User: What chemical problem does this site on the YbaB/EbfC family nucleoid-associated protein from Pseudonocardiaceae pose for a nanobody?

Target: MTDQPSLGELAARAERLDQARLALKRDLAERVVLGRDDSGLVEIGVDHTGKVVEVAVNAALVGRVDPKVLANAILRAADEAQRKARELVAERRSYYLGTQ

Starting nanobody: QVQLQESGGGLVQPGGSLRLSCAASGRIGYIRSMSWFRQAPGKEREFVATAMRLLGLTFYADSVQGRFTVSRDNAKNTVYLQMNSLKPEDTAVYYCAIQLGPGYSPENLYWGQGTQVTVSS

Backbone model:
Amino acid sequence: MTDQPSLGELAARAERLDQARLALKRDLAERVVLGRDDSGLVEIGVDHTGKVVEVAVNAALVGRVDPKVLANAILRAADEAQRKARELVAERRSYYLGTQ
Amino acid sequence: QVQLQESGGGLVQPGGSLRLSCAASGRIGYIRSMSWFRQAPGKEREFVATAMRLLGLTFYADSVQGRFTVSRDNAKNTVYLQMNSLKPEDTAVYYCAIQLGPGYSPENLYWGQGTQVTVSS
């Protein structure tokens, strides 16, 4: 005969999953992931959803560059930050949920 | 829950040096900025210096530019203020402040209790 989980066992599993999801949400909520361009002209911080929450521009360098160079630096910094944020979320999701 | 602990204050002669430290502990996520303020008797609290997380940017009040150096150790969640060429006008209670992120929120600004710096001959 095949052994099947009881109603109590299913409820306990659901509770563990709920706690893991809450822990994941709490962990991610305060994270900021940074990306910068190759020359250090721009650095950008994003939250775990990829939303830009902070931008810094190197004042010593910014006056010496064409606006198109600055625009490209912003895009590169944002792309790096957002790529790293996706990797972080995947890793933390695996940590909390992949071992349940 | 965040706690800030300043240290390094004291009595020093004019022209002397002091190094202040402030360690943050508790539920620390992203520290956007770590700053120093001071308040002399009978005066309003004034900005001294800040160390930003991004690009390692630092900013100083005009009155301390060239004499004070702010730095931060992100691994220890600690900010330092190296104060050189001290003057009697630098006498004040020095406060550490941190702004947590993500984003900007007044509720994520935390203050230390302060440390006394006295510059007197």
């Amino acid at each position: 005969m095949t052994d099947q989980p009881s109603l109590g066992e299913l409820a306990a599993r659901a509770e563990r999953l709920d706690q893991a999801r809450l822990a994941l949400k709490r962990d991610l909520a305060e994270r900021v992931v940074l990306g910068r361009d190759d020359s250090g002209l721009v650095e950008i911080g994003v939250d775990h959803t990829g939303k830009v929450v902070e931008v810094a521009v190197n004042a010593a360098l910014v006056g010496r560059v064409d606006p198109k160079v600055l625009a490209n630096a912003i895009l590169r910094a944002a792309d790096e930050a957002q790529r790293k944020a996706r990797e972080l979320v995947a890793e933390r999701r695996s940590y909390y949920l992949g071992t349940q | 829950q965040v706690q800030l602990q300043e240290s390094g204050g004291g009595l020093v002669q004019p022209g002397g040096s002091l190094r202040l430290s402030c360690a943050a502990s508790g539920r620390i996520g992203y520290i956007r900025s770590m700053s120093w303020f001071r308040q002399a008797p009978g005066k309003e609290r004034e900005f001294v210096a800040t160390a930003m997380r991004l690009l390692g940017l630092t900013f100083y009040a005009d009155s301390v530019q060239g004499r004070f150096t702010v730095s931060r150790d992100n691994a220890k969640n600690t900010v330092y203020l190296q104060m050189n060429s001290l003057k009697p006008e630098d006498t004040a209670v020095y406060y550490c402040a941190i702004q947590l992120g993500p984003g900007y929120s007044p509720e994520n600004l935390y203050w230390g209790q302060g440390t006394q710096v006295t510059v007197s001959s």

Expert: Its strands and neighboring helix mix greasy side chains with acidic ones, so a binder must cover hydrophobic surface while giving nearby charges polar partners. The structures and binding effects here, however plausible, are computed rather than measured. Numbering is sequential along each chain.

User: What would you anticipate from Leu55Phe, in the binder's CDR2?

Expert: A large predicted decline. Leucine lies against target Glu43, Ala56, Val57 and Asn58, with a backbone hydrogen bond to Glu43. The mutant cannot be placed reliably, perhaps because the ring is too bulky.

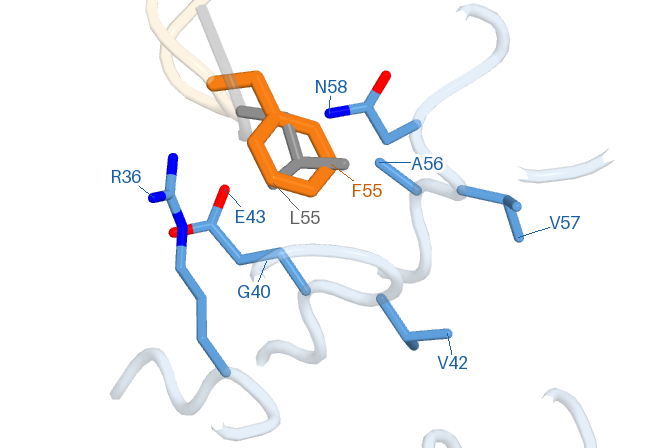
Leu55Phe near target Glu43 and Ala56 to Asn58, with the old side chain gray, the new orange and the target blue. Only one of the repeated predictions is pictured each time, with dashes for its possible hydrogen bonds; some don't hold up in repeat predictions, and the text doesn't count them.

User: True or false: Gly29Leu with Arg32Gly, in CDR1, would outperform the starting design.

Expert: False, it is predicted to fall far behind. Gly29 only grazes target Glu30, while Arg32 forms a salt bridge with target Glu54. No dependable complex emerges. Losing that charge pair may matter, but the replacements share the blame.

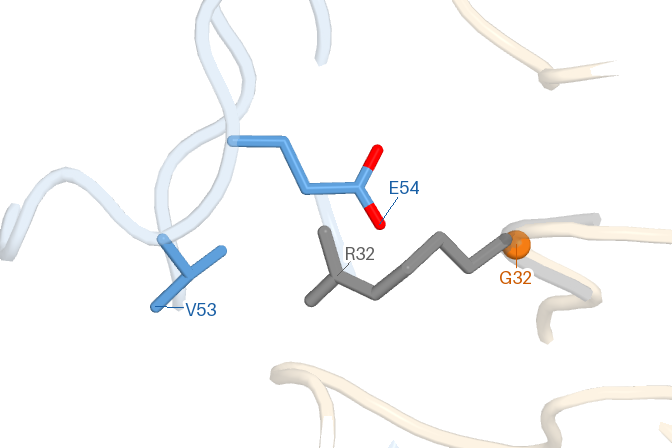
Arg32Gly beside target Val53 and Glu54.

User: Is binding lost with Leu54Phe, in CDR2?

Expert: Yes, predicted binding declines sharply. Leucine nestles among target Leu34, Glu43, Ile44, Glu54, Val55 and Ala56. The mutant's placement is uncertain, suggesting that this snug spot cannot take a ring.

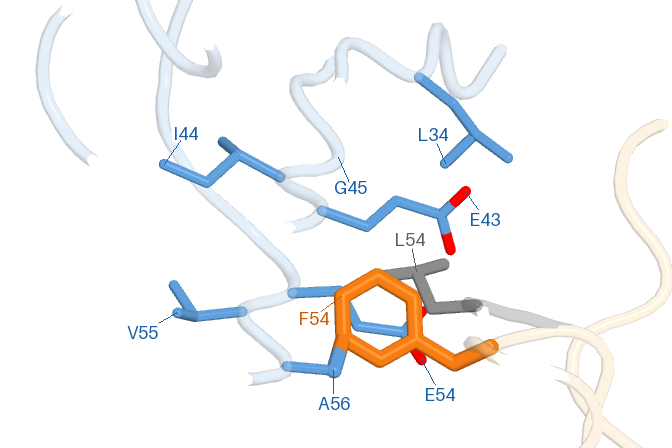
Leu54Phe among target Leu34, Glu43, Ile44 and Glu54 to Ala56.

User: Gain, loss or no change from Gly103Tyr, in CDR3?

Expert: A predicted gain. Glycine has no lasting contact, whereas tyrosine rests against target Val53 and Asp47 and hydrogen-bonds to the latter. That apparently outweighs losing binder Arg32's salt bridge and binder Pro102's contact with Val53. This mutant becomes the working design.

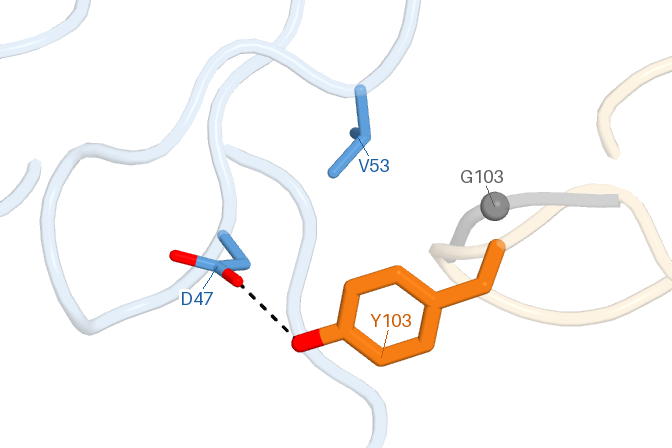
Gly103Tyr beside target Asp47 and Val53.

User: Would Leu54Asn hurt how the binder sticks?

Expert: Yes, it is predicted to hurt badly. Asparagine hydrogen-bonds to target Glu43 and still meets Glu54 and Ala56, but gives up Leu34, Ile44 and Val55. A polar bond seems poor compensation for that hydrophobic contact.

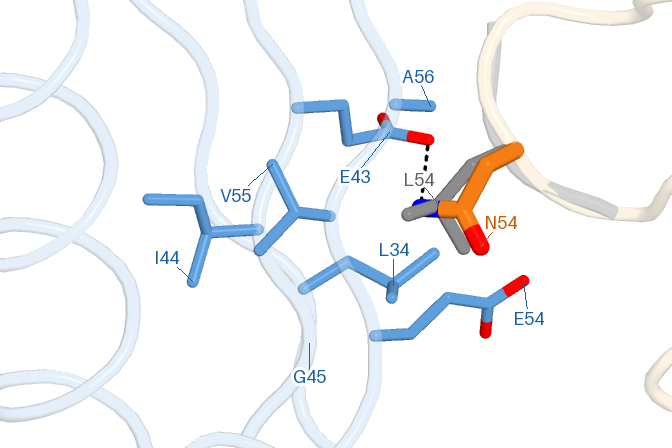
Leu54Asn among target Leu34, Glu43, Ile44 and Glu54 to Ala56.

User: What do you expect from Tyr30Thr, in CDR1?

Expert: A steep decline in modelled binding. Tyrosine covers target Val32 and Leu34 and hydrogen-bonds to Glu54. Threonine keeps a hydroxyl but probably lacks the reach, and no convincing arrangement appears.

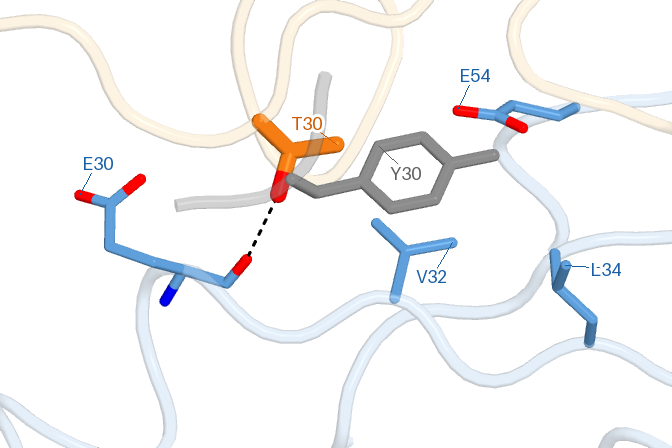
Tyr30Thr near target Val32, Leu34 and Glu54.

User: True or false: Arg32Ser with Tyr103Gln would beat the working design.

Expert: False, it is expected to underperform. Serine loses arginine's hydrogen bond to the target's Val53 backbone and only brushes Glu54. Glutamine leaves target Asp47 and Val53 for Glu54. Neighboring contacts shift too, and neither replacement can be singled out.

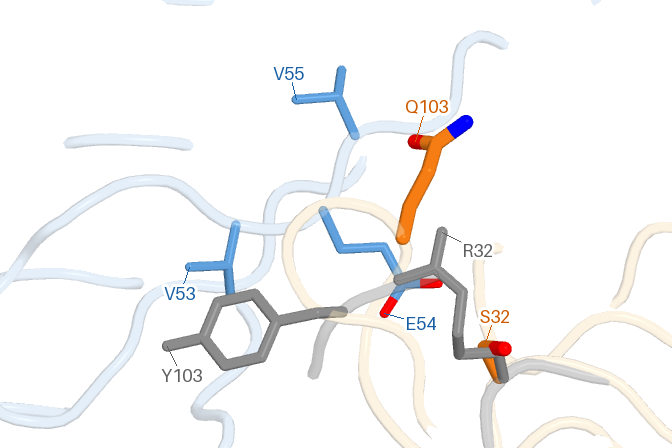
Tyr103Gln and Arg32Ser near target Val53 to Val55, with the old binder laid onto the new pose.

User: With Tyr103 in place, is binding lost with Leu55Phe?

Expert: Yes, predicted binding declines. The ring keeps leucine's contacts and adds target Arg36, Gly40 and Leu41, but binder Leu54 loses target Ile44. The extra bulk may unseat its neighbor.

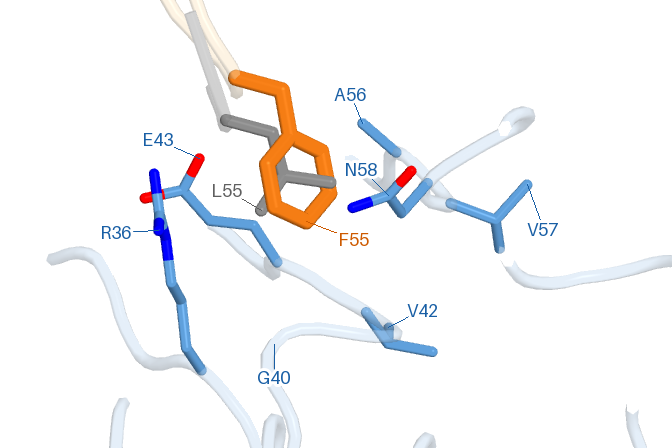
Leu55Phe near target Arg36, Gly40, Val42, Glu43 and Ala56 to Asn58.

User: Gain, loss or no change from Tyr30Val with Pro102Leu?

Expert: A large predicted loss. The pair removes tyrosine's ring and hydroxyl, along with the CDR3 proline that sits against target Glu30 and Val32. The complex is too uncertain to separate their effects.

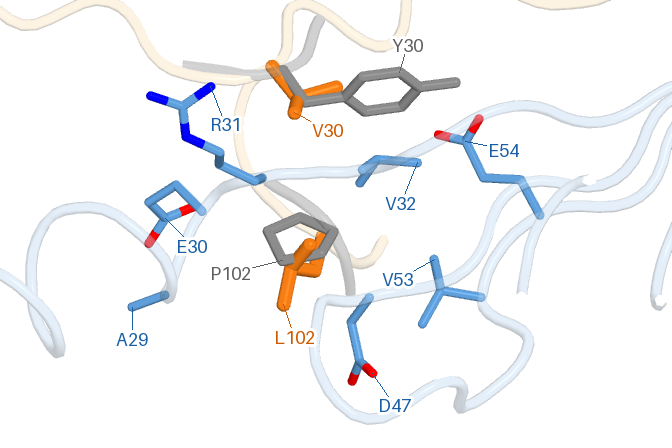
Pro102Leu and Tyr30Val near target Ala29 to Val32, Val53 and Glu54.

User: Would Tyr30Leu with Tyr103Arg hurt?

Expert: Yes, severely, according to the prediction. Leucine cannot replace the hydrogen bond to target Glu54. Arginine could in principle pair with target Asp47, but no trustworthy structure shows this, and either replacement could be responsible.

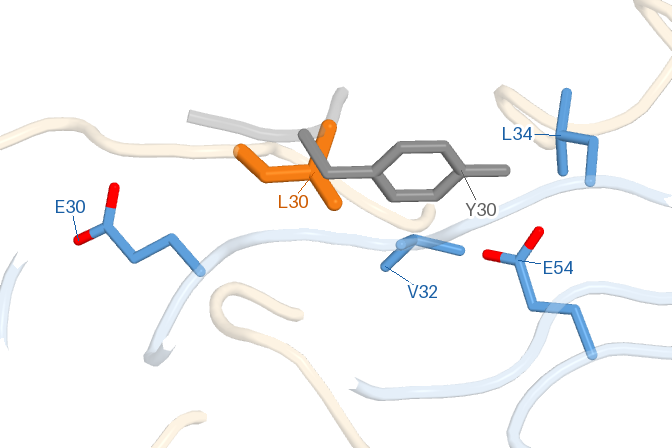
Tyr30Leu near target Val32, Leu34 and Glu54.

User: What would you anticipate from Met52Pro, in CDR2?

Expert: A large computed decline. Methionine merely skims target Glu54, and proline makes no lasting contact. However, binder Leu54 loses target Ile44, and binder Tyr103 no longer rests against Asp47. Proline's constrained backbone may distort the loop.

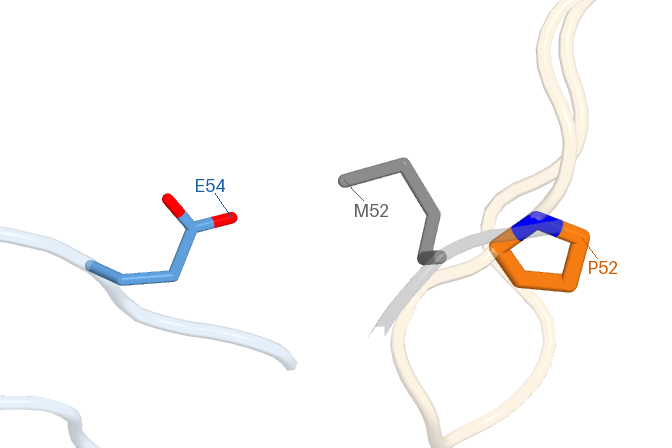
Met52Pro near target Glu54.

User: True or false: Tyr30Val alone would outperform the working design.

Expert: False, it is predicted to do far worse, with no reliable placement. Even with Pro102 intact, a small hydrophobic side chain apparently cannot substitute for tyrosine against target Val32, Leu34 and Glu54.

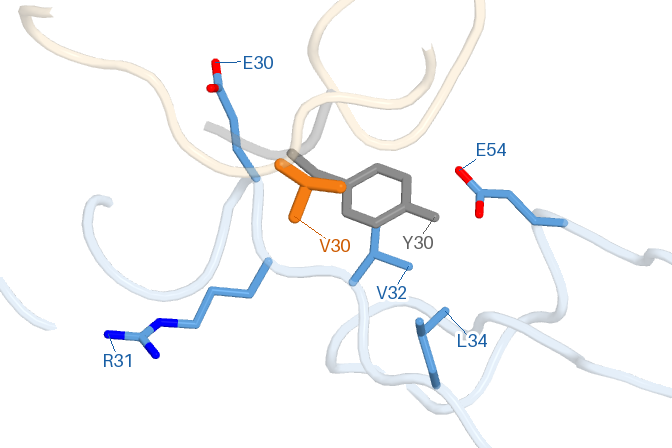
Tyr30Val near target Val32, Leu34 and Glu54.

User: Is binding lost with Arg53Ala and Tyr103Ile together?

Expert: Yes, predicted binding drops greatly. In CDR2, alanine gives up arginine's contact with target Leu34 and hardly reaches Glu43. Isoleucine cannot hydrogen-bond to target Asp47 and also leaves Val53. Both losses may contribute.

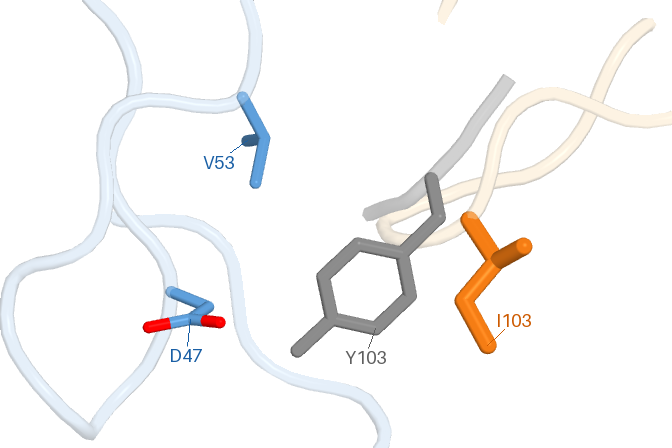
Tyr103Ile near target Asp47 and Val53.

User: Gain, loss or no change from Arg32Gln?

Expert: A large predicted loss. Arginine lies along target Glu54 and hydrogen-bonds to the Val53 backbone. The glutamine mutant has no dependable placement, suggesting that polarity cannot replace arginine's length and positive charge.

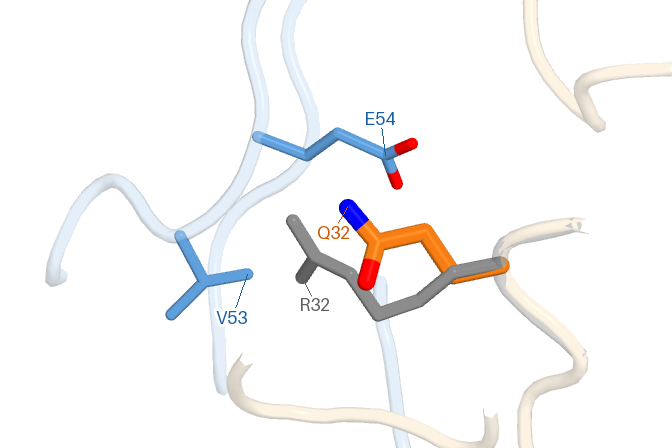
Arg32Gln near target Val53 and Glu54, with the mutant laid onto the earlier design's pose.

User: Would Tyr103His hurt?

Expert: No, the predictions show no real effect. Histidine keeps the hydrogen bond to target Asp47, though the ring's packing and binder Arg53's contact with target Leu34 disappear. That bond may be what matters here. The working design keeps tyrosine.

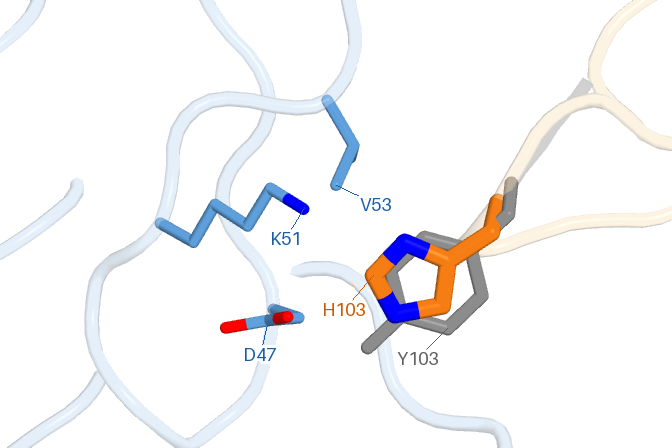
Tyr103His near target Asp47, Lys51 and Val53.

User: What do you expect from Leu57Thr in CDR2 with Tyr104Pro in CDR3?

Expert: A predicted improvement, and both are carried forward. Leucine grazes target Ala56 and Val57, threonine only Ala56, and neither residue at binder position 104 makes steady contact. Elsewhere, binder Arg32 regains its salt bridge with Glu54 and Pro102 regains Val53, while Tyr103 keeps its hydrogen bond to Asp47 but stops resting against it. The benefit may come indirectly through loop shape, and neither replacement can be credited alone.

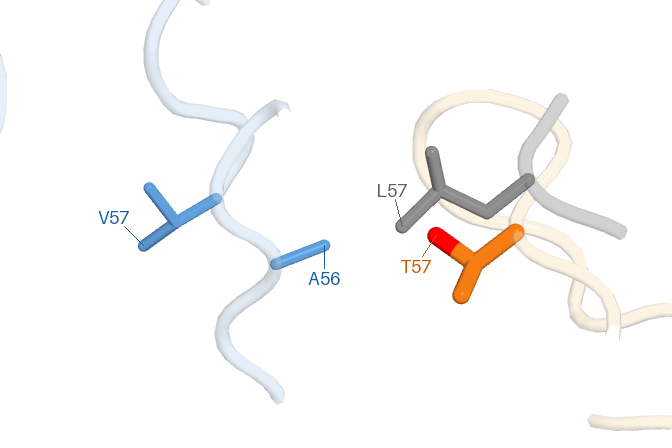
Leu57Thr near target Ala56 and Val57.

User: Which design is best overall?

Expert: The one carrying Leu57Thr, Gly103Tyr and Tyr104Pro. It is predicted to bind far better than the start, with moderate confidence in its interface.

Final nanobody: QVQLQESGGGLVQPGGSLRLSCAASGRIGYIRSMSWFRQAPGKEREFVATAMRLLGTTFYADSVQGRFTVSRDNAKNTVYLQMNSLKPEDTAVYYCAIQLGPYPSPENLYWGQGTQVTVSS

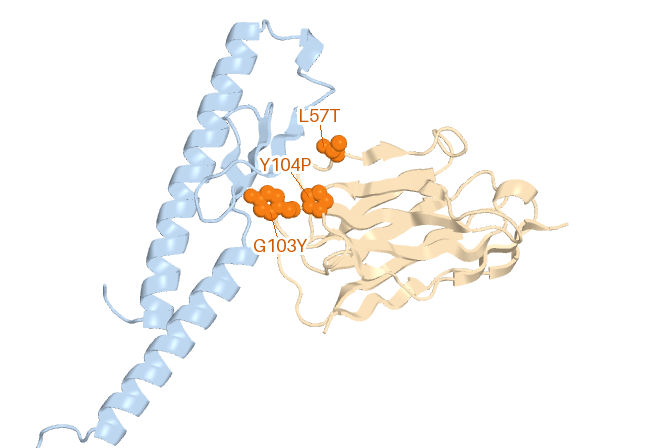
The final complex, with the target pale blue, the binder pale orange and the side chains that differ from the start as orange spheres.

User: What does this target want from a binder?

Expert: The predictions favor leucines at binder positions 54 and 55, fitted against the target strands around Glu43 and Ala56. They favor Tyr30 covering target Val32 and Leu34 while bonding to Glu54, and the long, positive Arg32 meeting Glu54 and the Val53 backbone. Position 103 suits a ring that hydrogen-bonds to target Asp47, either tyrosine or histidine. Binder Arg27, paired with target Glu30, and Arg53 and Pro102 complete the interface, though none is tested alone.

The predictions argue against phenylalanine at binder position 54 or 55, asparagine at 54, smaller side chains at 30 or 32, and proline at 52.